Interviewer: The target is a DUF1795 domain-containing protein: MPATFEGFGLKLLYPDNWTLAPRGEDEGDQGLTLELPTGGFLSIETLPITRGDDEILSEIDEMLREQYGSIESHEVQLDGADDNERAVDLSFYHLDLVVFSRVVLLDAPASTRDQMPIAGRLLIQFQAESRDFDANELVFTALLKQIRDT

The starting nanobody, numbered sequentially along its chain, is: QLQLVESGGGLVQAGGSLRLSCTASGSNYDMGWFRQGPGKEREFVAYIIYDSGSTYYADSVKGRFTISRDNAKNTLYLQMNSLKSEDTAVYYCAANVVIKGRWRLVWGKGTRVTVSS

Designer: Every structure and binding effect here comes from computation rather than experiment.

Interviewer: Is the binder worse after changing its isoleucine 49 to leucine and tryptophan 103 to phenylalanine?

Designer: No, it's predicted to bind better, so both edits enter the running best. Phe103 loses a hydrogen bond to the target's Ala110 backbone, but keeps the backbone bond with Ala108 and the packing against Ala110 and Arg113. Binder residue 49 only grazes the target either way. Neither edit can be credited alone.

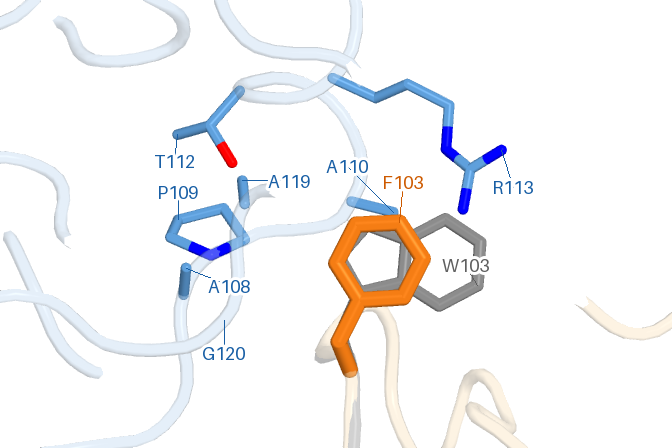
Tryptophan 103 to phenylalanine, with the old side chain gray, the new one orange, and target residues including Ala108, Ala110 and Arg113 blue. These views use one predicted model apiece and draw its polar contacts as dashes; the text goes by what most predictions agree on, which may be fewer bonds.

Interviewer: Would I regret ordering aspartate 30 to tyrosine with arginine 102 to serine?

Designer: Probably; predicted binding gets far worse, and the mutant has no reliable placement. Asp30 had a salt bridge to target Arg113, while Arg102 hydrogen-bonded to the target backbone at Asp107, Ile147 and Arg148. Either loss could matter.

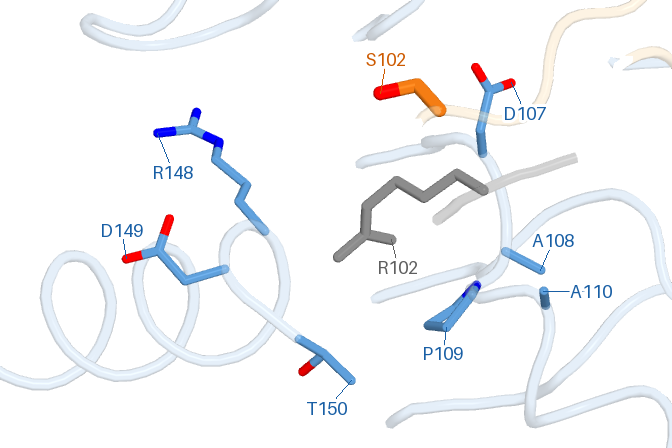
Arginine 102 to serine, overlaid on the earlier pose beside target Asp107, Pro109 and Arg148.

Interviewer: Is binding gained or reduced with aspartate 30 to arginine alone?

Designer: Greatly reduced, in the prediction, with no convincing bound arrangement. A positive charge replaces the acid paired with target Arg113, so repulsion is a plausible cause.

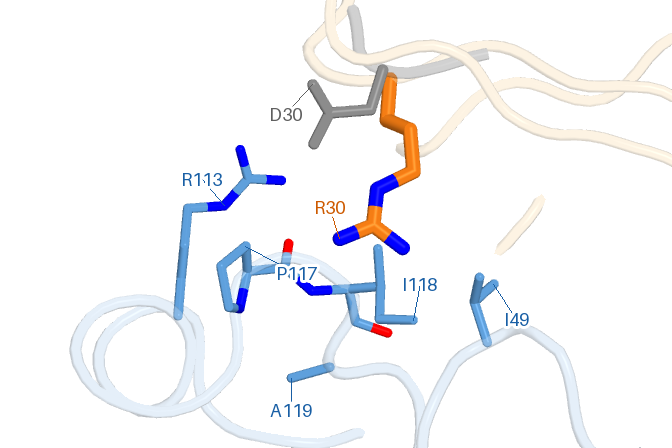
Aspartate 30 to arginine, overlaid on the earlier pose near target Arg113 and Pro117.

Interviewer: Does asparagine 96 to arginine strengthen binding?

Designer: Yes, it strengthens modelled binding and joins the running best. Asn96 hardly reached the target, whereas the longer arginine hydrogen-bonds to its backbone at Pro117 and Ala119. That apparently outweighs losing the packing between binder Leu105 and target Ile49.

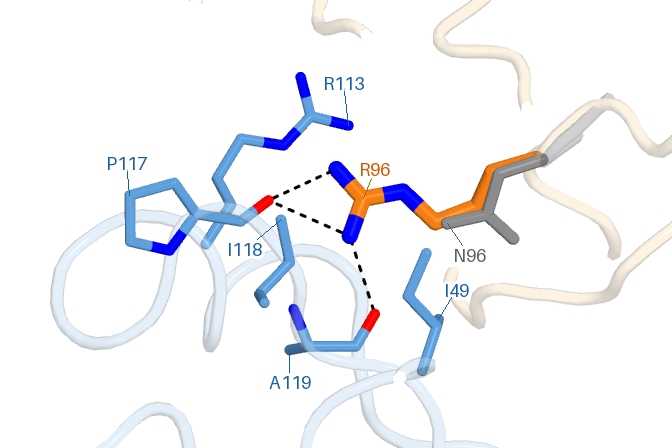
Asparagine 96 to arginine, with target Arg113, Pro117, Ile118 and Ala119.

Interviewer: Is the mutant with leucine 49 to glutamate and phenylalanine 103 to leucine worse than the running best?

Designer: No, it's predicted to bind about the same, and neither edit is kept. Glu49 stays on the fringe. Leu103 preserves the backbone bond to target Ala108 and the packing on Ala110, Arg113 and Ala119, suggesting that an aromatic ring isn't essential. Binder Arg96 also settles against Arg113.

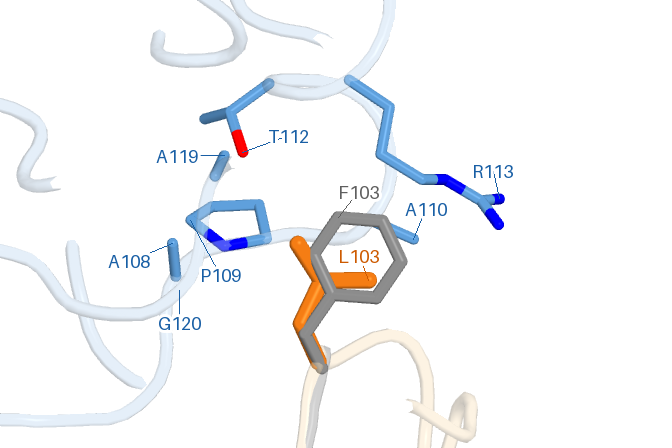
Phenylalanine 103 to leucine, with target Ala108, Ala110, Arg113 and Ala119.

Interviewer: Is arginine 102 to tyrosine an edit I'd regret?

Designer: Probably; computed binding gets worse. Tyrosine keeps much of the packing and the hydrogen bonds to the target backbone at Ile147 and Thr150, but loses those at Asp107 and Arg148. Binder Arg104 also loses its salt bridge to target Asp83. Arginine's several hydrogen-bond donors seem better suited to this cluster of backbone carbonyls.

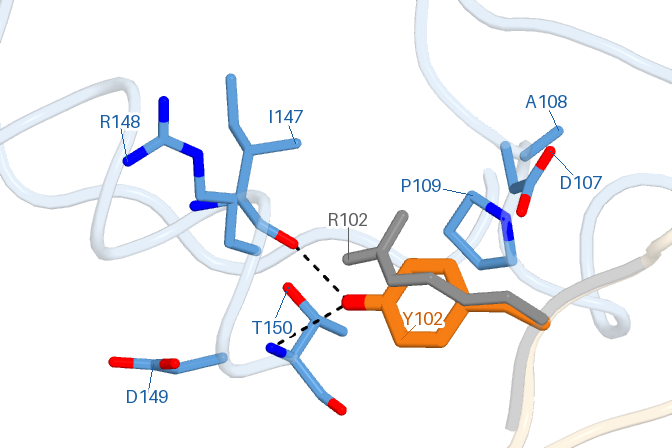
Arginine 102 to tyrosine, with target Asp107, Ile147, Arg148 and Thr150.

Interviewer: Do we gain or lose binding with glycine 101 to glutamate?

Designer: We lose it to a degree that's clear in the prediction. The backbone hydrogen bond with target Ala110 survives, so the contacts don't explain the drop.

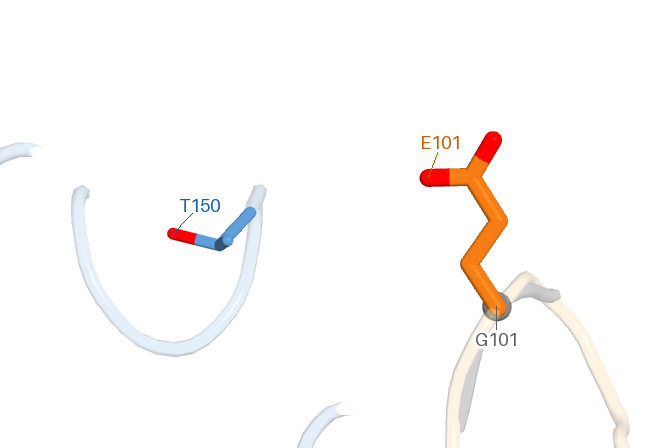
Glycine 101 to glutamate, with target Thr150.

Interviewer: Does valine 98 to lysine make binding stronger?

Designer: No, predicted binding gets far weaker, and the binder's placement becomes uncertain. Valine rested against target Ala110. Lysine may be unwelcome because it brings a positive charge near target Arg113.

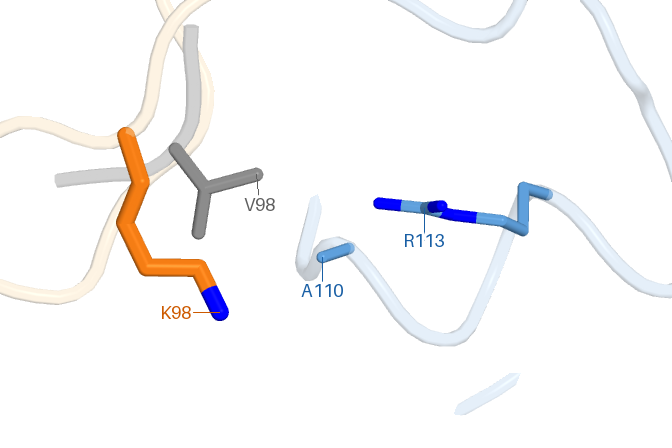
Valine 98 to lysine, overlaid on the earlier pose beside target Ala110 and Arg113.

Interviewer: Is the binder worse after tyrosine 47 to phenylalanine?

Designer: No, it's expected to bind better, and this becomes the running best. The ring still lies against target Ile49, though no longer against Ile118. Shedding a polar hydroxyl may suit these hydrophobic neighbors, but no new contact accounts for the gain.

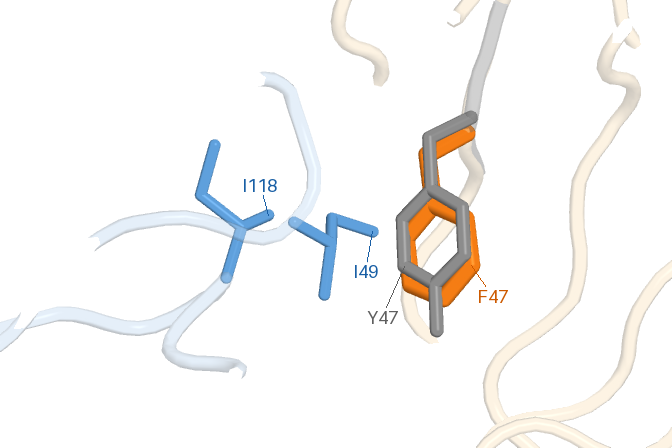
Tyrosine 47 to phenylalanine, with target Ile49 and Ile118.

Interviewer: Binding-wise, would I regret arginine 104 to threonine?

Designer: Probably; modelled binding gets much worse, with no dependable pose. Arg104 formed salt bridges with target Asp82, Asp83 and Asp107 and leaned on Asn84. Short, neutral threonine presumably cannot satisfy that acidic patch.

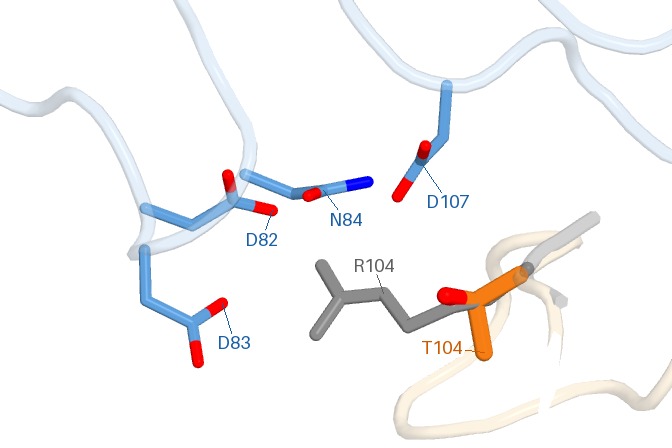
Arginine 104 to threonine, overlaid on the earlier pose beside target Asp82, Asp83, Asn84 and Asp107.

Interviewer: Is binding gained or reduced with glycine 101 to methionine?

Designer: Reduced, by the computation, although the backbone bond to target Ala110 again remains. Since both a charged and a hydrophobic side chain do worse, the loop may need a backbone shape that glycine adopts most easily.

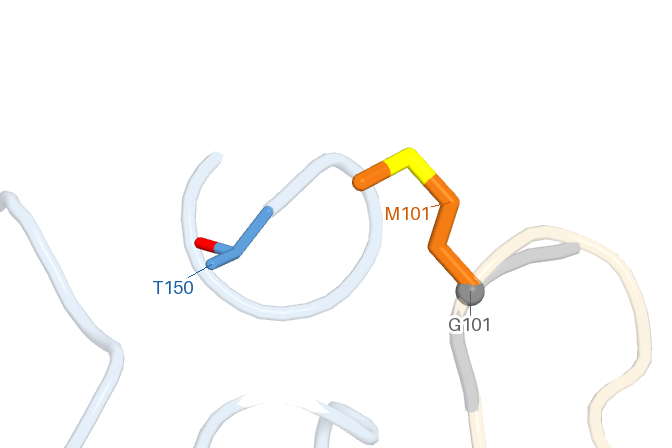
Glycine 101 to methionine, with target Thr150.

Interviewer: Does pairing aspartate 30 to glutamine with arginine 96 to methionine strengthen binding?

Designer: No, it's predicted to be far weaker, without a trustworthy pose. In the running best, Asp30 only brushes target Arg113, while Arg96, despite lying near that like charge, bonds to the target's Pro117 and Ala119 backbone and rests on Ile118. Methionine's side chain can't donate those hydrogen bonds, but the two edits' effects aren't separable.

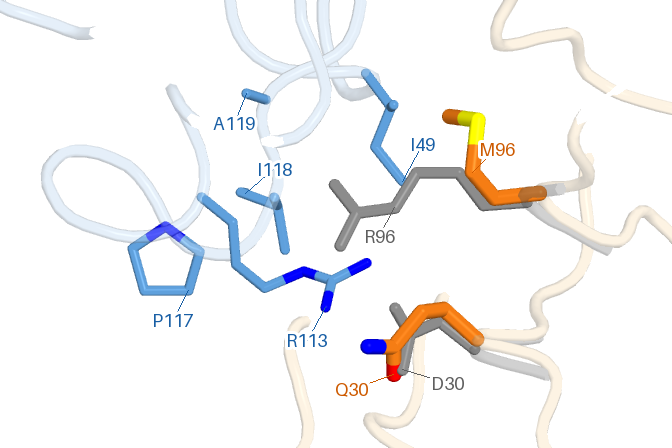
Arginine 96 to methionine and aspartate 30 to glutamine, overlaid on the earlier pose near target Arg113, Pro117 and Ala119.

Interviewer: Is the mutant with arginine 96 to alanine and valine 98 to glutamate worse than the running best?

Designer: Yes, it's predicted to bind far worse. Ala96 loses the backbone bonds and the packing on target Ile118, and Glu98 scarcely meets target Ala110. Binder Arg102 and Phe103 stop packing against target Ala108 and Ala119 respectively, though binder Leu105 regains target Ile49.

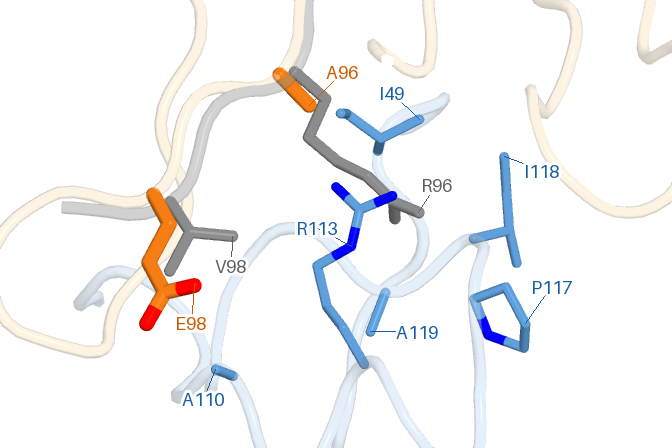
Arginine 96 to alanine and valine 98 to glutamate, with target Ala110, Arg113, Pro117 and Ala119.

Interviewer: Would I regret ordering valine 98 to glutamate by itself?

Designer: Not really; computed binding is about unchanged, so valine stays. Glu98 sits against target Ala110 and forms a salt bridge with Arg113, and binder Arg96's charge is no longer close to that arginine. The contacts don't explain why this brings no gain. It does point to the removal of Arg96 as the previous mutant's problem.

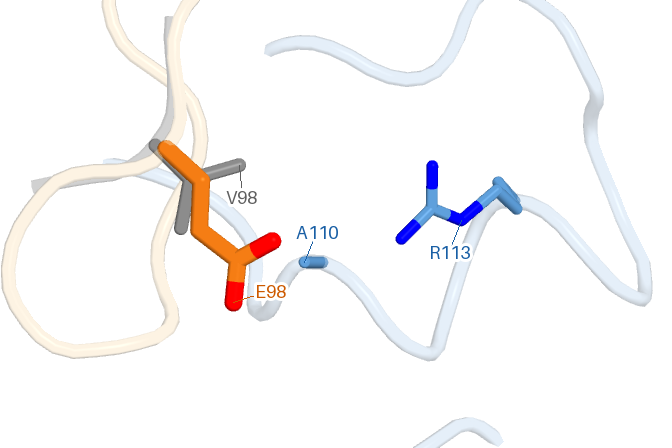
Valine 98 to glutamate, with target Ala110 and Arg113.

Interviewer: Does glycine 101 to proline strengthen binding?

Designer: No, predicted binding gets much weaker, even though proline keeps the backbone bond with target Ala110 and adds packing against Thr150. Its ring restricts the backbone, which fits the inference that this position needs glycine's freedom.

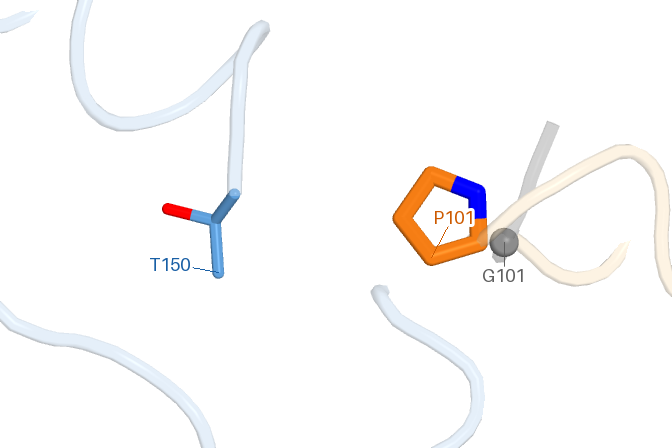
Glycine 101 to proline, with target Thr150.

Interviewer: Which design is best overall?

Designer: The one carrying tyrosine 47 to phenylalanine, isoleucine 49 to leucine, asparagine 96 to arginine and tryptophan 103 to phenylalanine. It's predicted to bind far better than the start, with a confidently modelled interface: QLQLVESGGGLVQAGGSLRLSCTASGSNYDMGWFRQGPGKEREFVAFILYDSGSTYYADSVKGRFTISRDNAKNTLYLQMNSLKSEDTAVYYCAARVVIKGRFRLVWGKGTRVTVSS

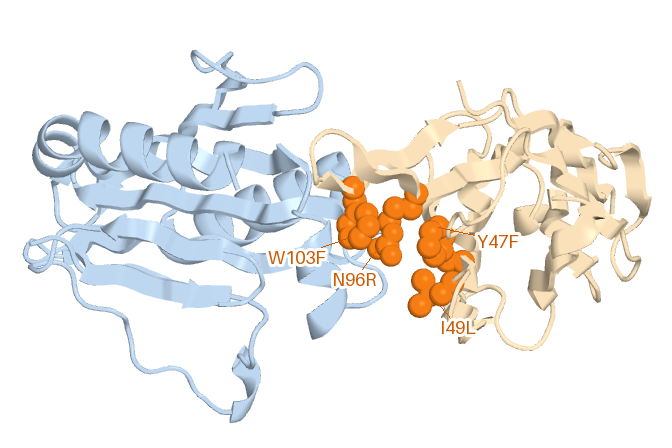
The final complex, with the target pale blue, the binder pale orange, and side chains that differ from the start as orange spheres.

Interviewer: What does this target want from a binder?

Designer: The predictions favor arginines at binder positions 96, 102 and 104. Arg96 reaches the target backbone at Pro117 and Ala119, Arg102 reaches it at Asp107, Ile147 and Arg148, and Arg104 meets the acidic patch of Asp82, Asp83 and Asp107.

They also favor glycine at binder 101 and a hydrophobic residue at 103, phenylalanine or perhaps leucine, pairing backbone to backbone with target Ala110 and Ala108 respectively. Phenylalanine is preferred over tyrosine at binder 47, against target Ile49. Binder 98 accepts valine or glutamate, and binder 49 looks peripheral.

They argue against replacing those arginines, giving position 101 a side chain, especially proline, or putting a positive charge at binder 30 or 98, near the target's Arg113.